# Fitting a helical minibinder to a tryptophan-rich surface

How does a small, water-soluble protein grip a surface where greasy rings sit beside charged groups? It has to cover the rings with nonpolar atoms while leaving polar groups either a partner or access to water. That is the problem posed by this site on a thioredoxin domain-containing protein from Gemmatimonadota.

Target sequence: MKLPRIGSEAFQRGLVRTGTAVWLVAGIALLAATVRTQWPIPSAAASTAKTSPPARSKAEAARPVYEPSGSIESGDEIVLVFIGASFCNAHNVPGFPDVVESAKLRVREHAQARGMRFRAVGVALDWRAADGLAFLARFGEFDEVASGGNWISDGATKYIWRDIPGEANVPQLLVLRRNVHKGEAIRVGEDQVVKRILGTGDVEKWVAAGATL

Starting binder, 93 residues: GKLSKKENREKANEIMVTVKELIKEFDQSAQDEEAAKKAFKEFDEKVPDAEPELKKTFREAILAKKEGDEDKFNKLVFELMEMIHAIRNKGAQ

Folding the sequences together gives this model.
């Protein structure tokens, strides 16, 4: 099953120039397969439905007013892209999801200091989209996600291989600056790479230093 | 003959699109011998001038997926993307 595309039009596919030091990733993938059984599975007891099903007879339950969450606005954005995969053990270091959440907080603060909006993008390289979505859920909320397709995915094509070339390594954080123009059509200018941080250790160090741009 | 930077990018894009389409199509198929042969034939038809090593890596990736060897499939898809990226970057450095 393939999830619908989530994201701005600026995330068009492109080829990626690479410096490749990726044999490390390939060698670790074997261990990732054995760790997949450790993924937390939300229990049925995690939350009871907050909707009011028994109130059908006396619907004091107001019909929910649909309000779209998030809107697309013209202006400059700082975008934090997290790229990972459930089949890589480097994401299973205890506390690493908290480090990524801290990165979101710090980069949002840096964007605010510059008068810019902030967006968080999650990219999972799991082959099956559902597996990647479950993986990304461990890292908190994202404004946009891409999941499925392994190294040939639309996300990998955009952020590693073609459109925004970089080294193929997971996990990584990629900080972009872009302009969004909302007119008759939504247009997103070229992404400018501010910083790319590769590997669990370097992400941890960068966040501990304040996730500086 | 030496291709321009634009021609190299276009060739690499064509190969990338073909590889993505055929691997996804194979994944959605019965993943048997007939499906693999179909993927090999379509690759040869769509990218007849692909370098022999790239063609070999594509075929090995299909076979790894047919056999259910996820680790080998991951490695071969990565190698395939590295080869395509190298084509894109010819003359760019």
């Amino acid at each position: 099953m393939k999830l619908p595309r989530i994201g701005s039009e600026a995330f068009q596919r492109g080829l990626v120039r690479t410096g490749t030091a990726v044999w490390l990733v390939a060698g670790i993938a074997l261990l990732a397969a054995t760790v997949r059984t450790q993924w937390p599975i939300p229990s049925a007891a995690a939350s009871t439905a907050k909707t009011s099903p028994p109130a059908r007879s006396k619907a004091e339950a107001a019909r929910p007013v649909y309000e779209p969450s998030g809107s697309i606005e013209s202006g400059d954005e700082i975008v934090l892209v997290f790229i990972g995969a459930s089949f890589c053990n480097a994401h299973n270091v205890p506390g690493f999801p908290d480090v990524v959440e801290s990165a979101k907080l710090r980069v949002r603060e840096h964007a605010q200091a510059r008068g810019m909006r902030f967006r968080a993008v999650g990219v999972a390289l799991d082959w099956r989209a559902a597996d990647g979505l479950a993986f990304l859920a461990r890292f908190g909320e994202f404004d946009e996600v891409a999941s499925g397709g392994n190294w040939i995915s639309d996300g990998a094509t955009k952020y590693i291989w073609r459109d925004i070339p970089g080294e193929a390594n997971v996990p990584q954080l990629l900080v972009l600056r872009r302009n969004v123009h909302k007119g008759e059509a939504i247009r997103v200018g070229e992404d400018q790479v501010v910083k790319r941080i590769l590997g669990t250790g370097d992400v941890e160090k960068w966040v501990a230093a304040g996730a500086t741009l | 003959g030496k291709l321009s930077k634009k021609e190299n990018r276009e060739k690499a894009n064509e190969i990338m699109v073909t590889v993505k389409e055929l691997i996804k199509e194979f994944d959605q198929s019965a993943q048997d011998e007939e499906a693999a042969k179909k993927a090999f034939k379509e690759f040869d038809e769509k990218v007849p001038d692909a370098e022999p090593e790239l063609k070999k890596t594509f075929r090995e990736a299909i076979l790894a997926k047919k056999e259910g060897d996820e680790d080998k499939f991951n490695k071969l898809v990565f190698e395939l993307m590295e080869m395509i990226h190298a084509i894109r970057n010819k003359g760019a450095q």

The target presents W127, N150, W151, I152 and R162 on loops, and D154, T157 and W161 in helical segments. The binder faces them mainly with helices 1 and 4. Each round makes one or more swaps in the parent sequence, meaning the best binder so far, and is judged against it. All structures and outcomes come from comparing computed interfaces, and none is measured.

## Helix 4 and the neighboring face of helix 1

Round 1. Predicted binding of the target deteriorates sharply after M81->E. In the parent sequence, M81 nestles against target W151, I152 and W161, whereas the variant cannot be placed reliably. Burying a carboxylate among nonpolar groups costs it its water, which probably explains the loss.

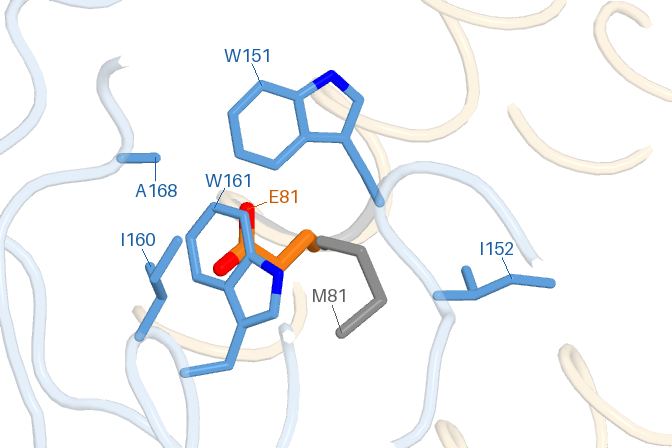
M81->E laid onto the earlier pose near target W151, I152 and W161, with the old side chain gray, the new one orange and target residues blue. Throughout, dashed lines are the polar contacts of just the one model drawn; the description keeps to bonds found in a majority of the models.

Round 2 brings K20->H + H85->Y, and relative to the parent sequence, modelled binding falls steeply. Binder K20 has several jobs: it leans on target I152, hydrogen bonds to that residue's backbone and to T157, and forms a salt bridge with D154. Binder H85 rests on target W161. No trustworthy pose emerges for the variant, and this round cannot divide the blame.

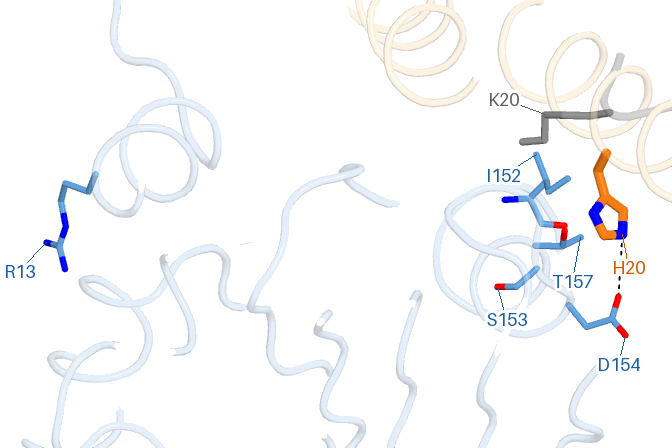
K20->H near target I152, S153, D154 and T157.

Round 3. Our model estimates that N74->L leaves binding about the same. A hydrogen bond to target N150 gives way to simple packing against it, in a different pose. That bond appears replaceable, but with no gain, the parent sequence stays.

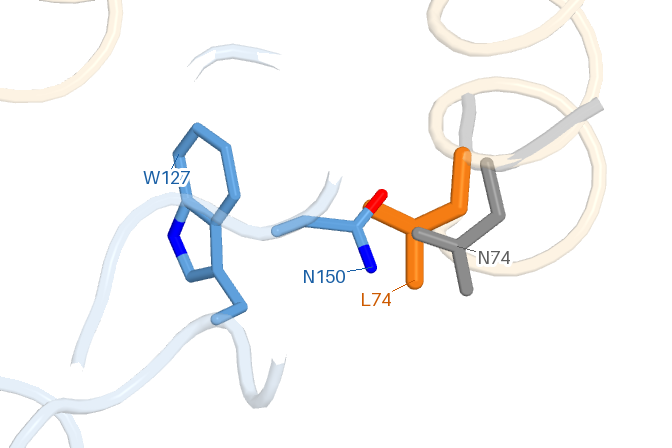
N74->L near target W127 and N150, with the old binder laid onto the new pose.

Round 4. Evaluating R88->S suggests essentially unchanged predicted binding. The arginine lies against target R162, while the short serine finds no lasting partner. The pose shifts and binder K20 loses its bond to the target I152 backbone, so neither lost contact seems essential.

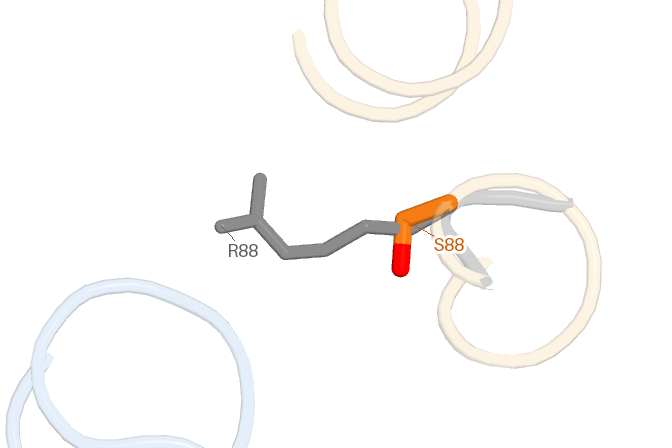
R88->S, with no target residue near enough to be drawn.

Round 5. The takeaway for N13->E + K20->R is that predicted binding holds steady. Binder position 13 gives up a glancing contact with target R162. The new R20 keeps the packing on target I152 and the hydrogen bond to T157, but loses the D154 salt bridge and the backbone bond. A long, basic hydrogen-bond donor may be enough here, though the second swap clouds the comparison.

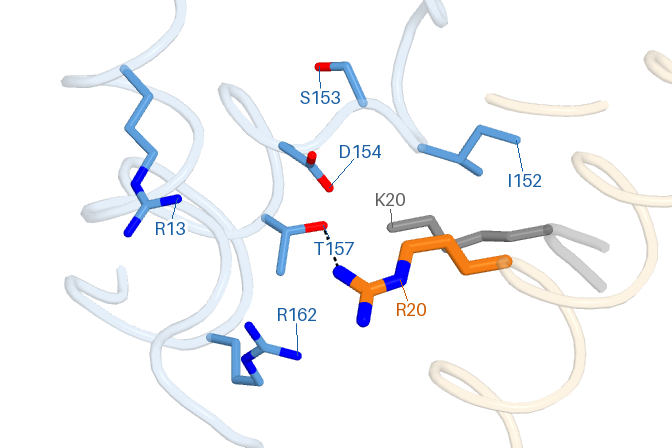
K20->R near target I152, D154, T157 and R162.

## Around target W161 and W151

Round 6 evaluates E82->M, and the result is predicted to bind more tightly than the parent sequence. The glutamate only grazes target W161, whereas methionine settles against it as the pose adjusts. A flexible, nonpolar chain is plausibly a better cover for an indole ring than a charged one. M82 is carried forward.

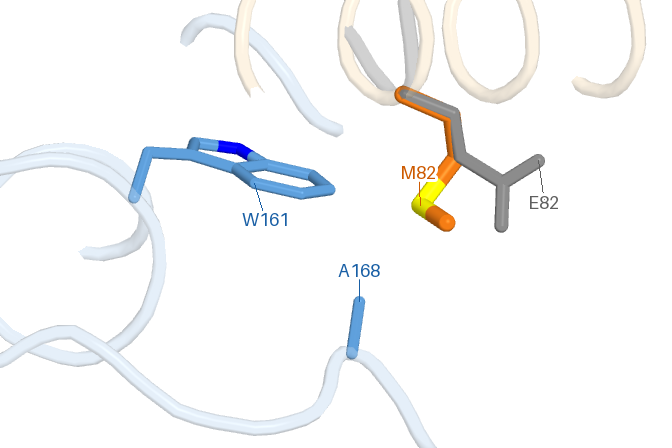
E82->M near target W161 and A168, with the old binder laid onto the new pose.

Round 7. Computed binding deteriorates greatly after H85->Y alone. Histidine sits against target W161, and with tyrosine no dependable pose is found. The larger ring may simply not fit. This swap could account for round 2 by itself, so the effect of K20->H remains unknown.

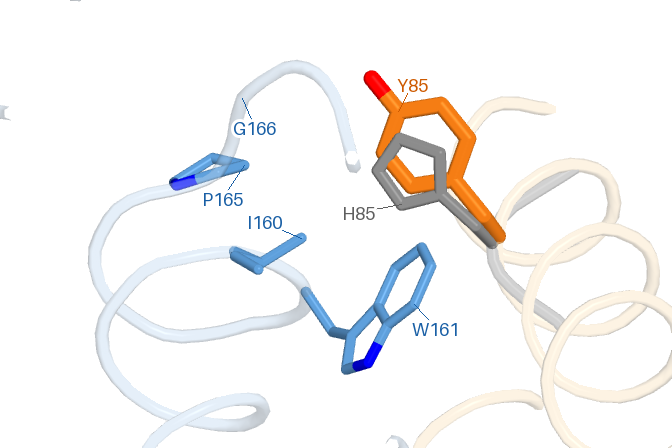
H85->Y laid onto the earlier pose near target I160, W161, P165 and G166.

Round 8 turns to F78->Y, and predicted binding stays level. Both rings lie against target W151 and A168, although the pose moves. The added hydroxyl seems to be accommodated without earning anything, and F78 is retained.

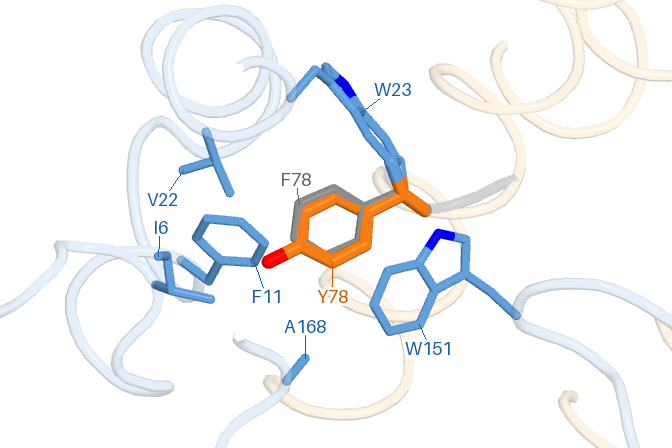
F78->Y near target F11, W151 and A168, with the old binder laid onto the new pose.

## Target R162 and the margins of the site

Round 9. Our model estimates that V17->D + K75->E boosts binding substantially. V17 has no regular target contact, but D17 forms a salt bridge with target R162. Binder position 75 has no stable partner before or after. As the pose shifts, binder M16 leaves target T157 and binder K20 comes near the like charge of target R162. The new ion pair is the likeliest source of the gain, but neither swap is tested alone. Both join the parent sequence.

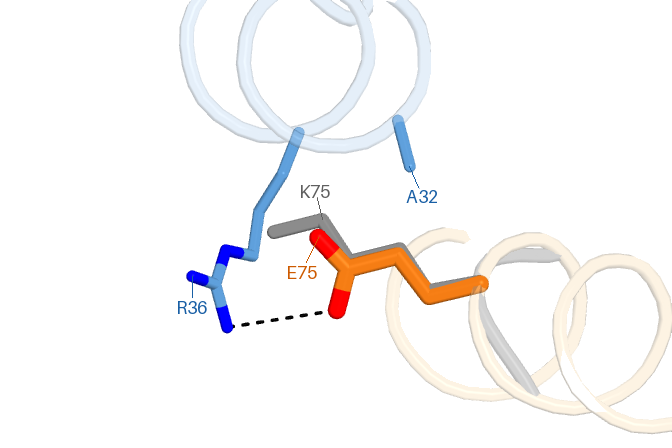
K75->E near target A32 and R36, with the old binder laid onto the new pose.

Round 10. Assessing E75->W suggests no real change in modelled binding. Neither side chain holds a target contact, and a large hydrophobe offers little with nothing to cover. E75 stays, but its charge looks dispensable, which supports the case for D17.

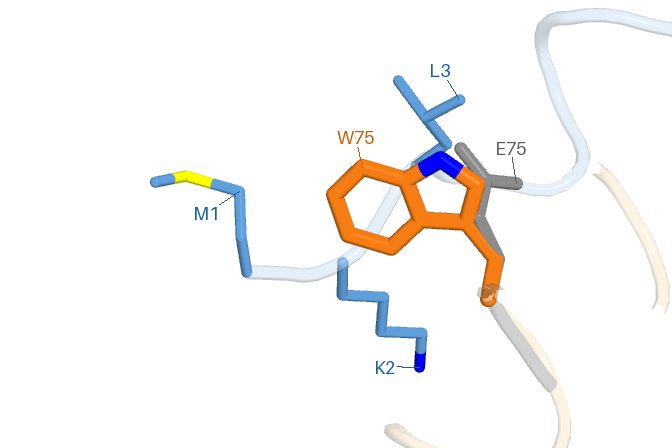
E75->W near target M1, K2 and L3, with the old binder laid onto the new pose.

Round 11. For E75->R + M81->V, the prediction is much weaker binding. Binder position 75 still has no partner. V81 touches target W151 and W161 but no longer reaches I152, and binder M82 comes off W161, although binder V77 now meets target N150. The short, branched valine probably underfills the space that methionine occupies. A contribution from R75 cannot be excluded.

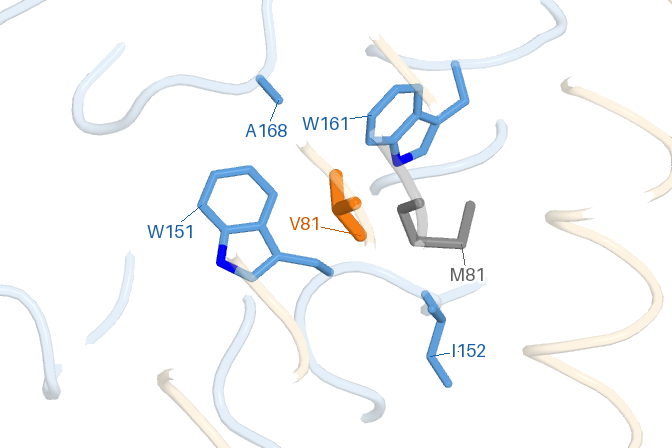
M81->V near target W151, I152, W161 and A168.

## Target I152 and the groups on either side

Round 12 evaluates K20->W, which gives a looser predicted binder than the parent sequence. Tryptophan lies against target W127, G149 and I152, but forfeits the D154 salt bridge and the T157 hydrogen bond. Its neighbors rearrange too: binder M16 and V19 gain contact with target I152, while I23 loses it and M16 leaves target W161. The new packing apparently fails to repay what is lost.

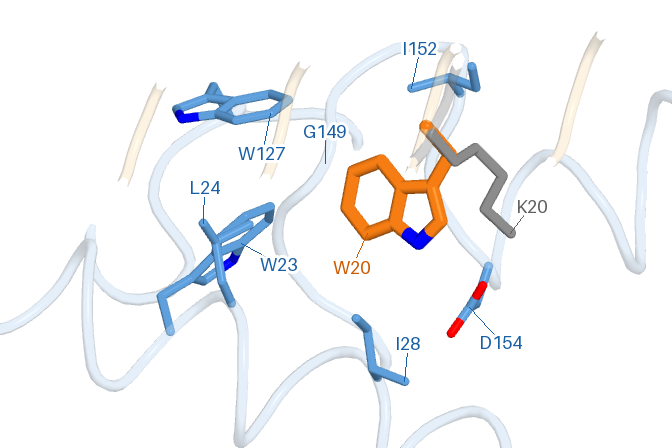
K20->W near target W127, G149, I152 and D154, with the old binder laid onto the new pose.

Round 13. Predicted binding remains comparable after R88->Q. In the current parent sequence, R88 touches target R162 and hydrogen bonds to its backbone, whereas glutamine bonds to the backbone of target W161. Together with round 4, this suggests a tolerant position. R88 stays.

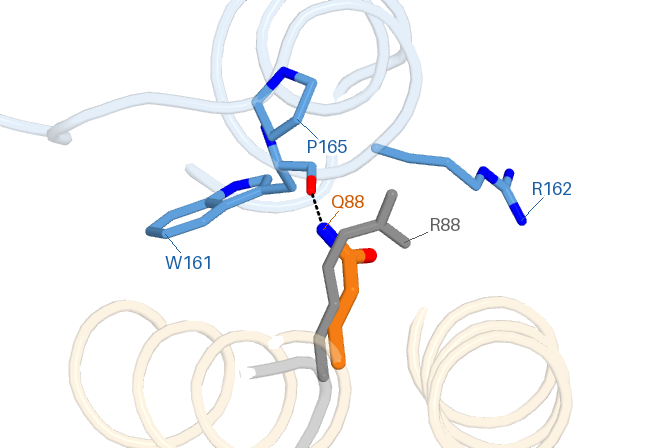
R88->Q near target W161, R162 and P165.

Round 14 brings V77->T, and computed binding improves markedly. Valine only brushes target N150, W151 and I152. Threonine, nearly the same shape, hydrogen bonds to N150 and packs against I152. Its hydroxyl and methyl seem well matched to this boundary between polar and nonpolar surface. The pose shifts and binder D27 loses its hydrogen bond to target W127, yet the net gain is large, and T77 is carried forward.

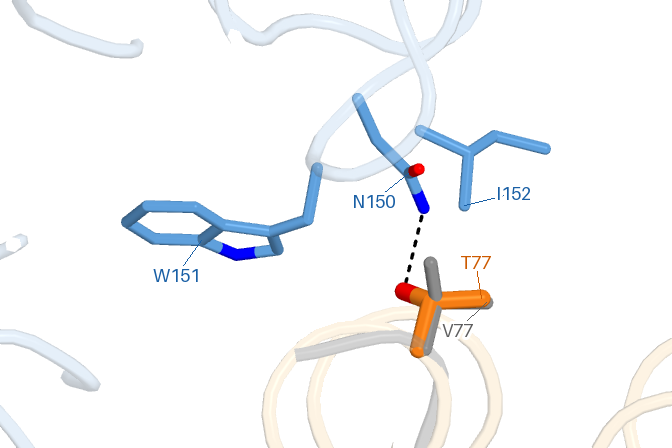
V77->T near target N150, W151 and I152, with the old binder laid onto the new pose.

## Target W127, D154 and T157

Round 15. Our model estimates that K20->L + K65->E diminishes binding severely. L20 keeps the contact with target I152 but cannot bond to D154 or T157. On binder helix 3, K65 lies against target W127, which E65 scarcely reaches. Binder R88 also stops packing against target R162. Either swap could be responsible on this evidence.

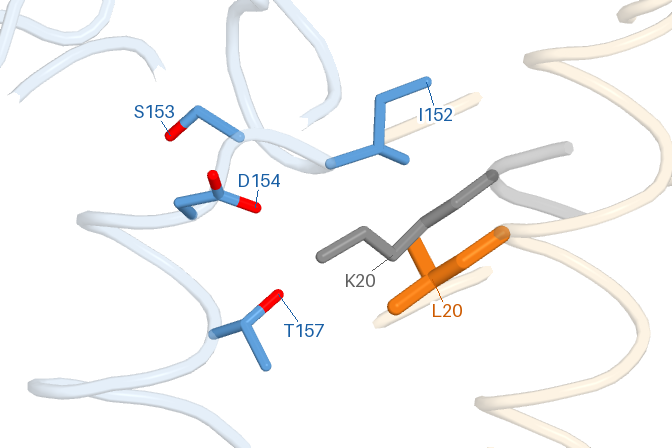
K20->L near target I152, S153, D154 and T157.

Round 16. Evaluating K65->E alone suggests roughly unchanged predicted binding. Contact with target W127 again fades, binder E70 approaches the like charge of target D131, and binder R88 loses its bond to the target R162 backbone. Since all this is tolerated, K20->L probably drives the loss in round 15. The parent sequence stays.

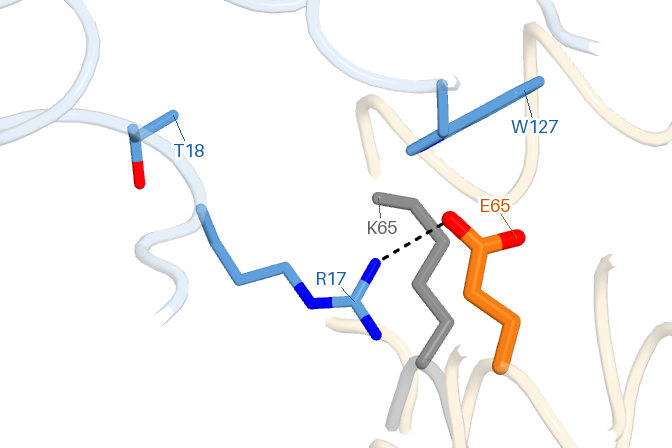
K65->E near target R17, T18 and W127.

## The assembled interface

The best design is the one from round 14, carrying V17->D + K75->E + V77->T + E82->M. It is predicted to bind far better than the start, with a confidently modelled interface.

Final binder: GKLSKKENREKANEIMDTVKELIKEFDQSAQDEEAAKKAFKEFDEKVPDAEPELKKTFREAILAKKEGDEDKFNELTFELMMMIHAIRNKGAQ

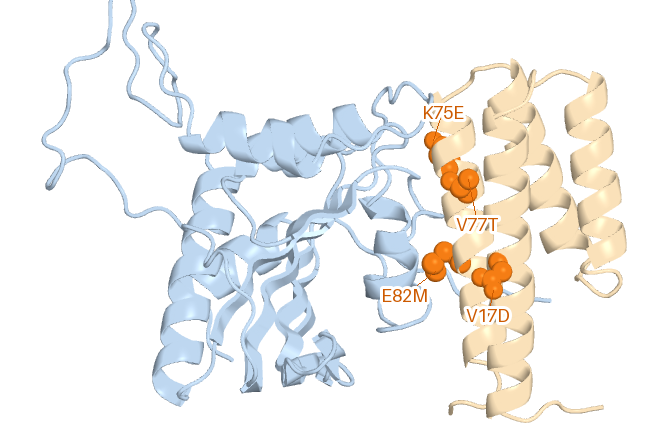
The whole final complex, with the target pale blue, the binder pale orange and side chains that differ from the start as orange spheres.

The predictions favor a nonpolar center over target W151, I152 and W161, supplied by an aromatic ring at binder position 78 and methionines at 81 and 82. Beside it, H85 touches target W161 and hydrogen bonds to the backbone of G166. Binder I23 and F73 cover target W127, though neither is tested by a swap.

Around that center, the predictions favor polar groups with specific partners: threonine at binder position 77 for target N150, probably aspartate at 17 for target R162, and a long, basic donor at 20 for target T157, with lysine also pairing with D154. Binder positions 65, 74 and 88 tolerate the swaps tried, and 75 accepts tryptophan. The predictions argue against glutamate and probably valine at binder position 81, tyrosine at 85, and hydrophobes at 20 that abandon its polar contacts.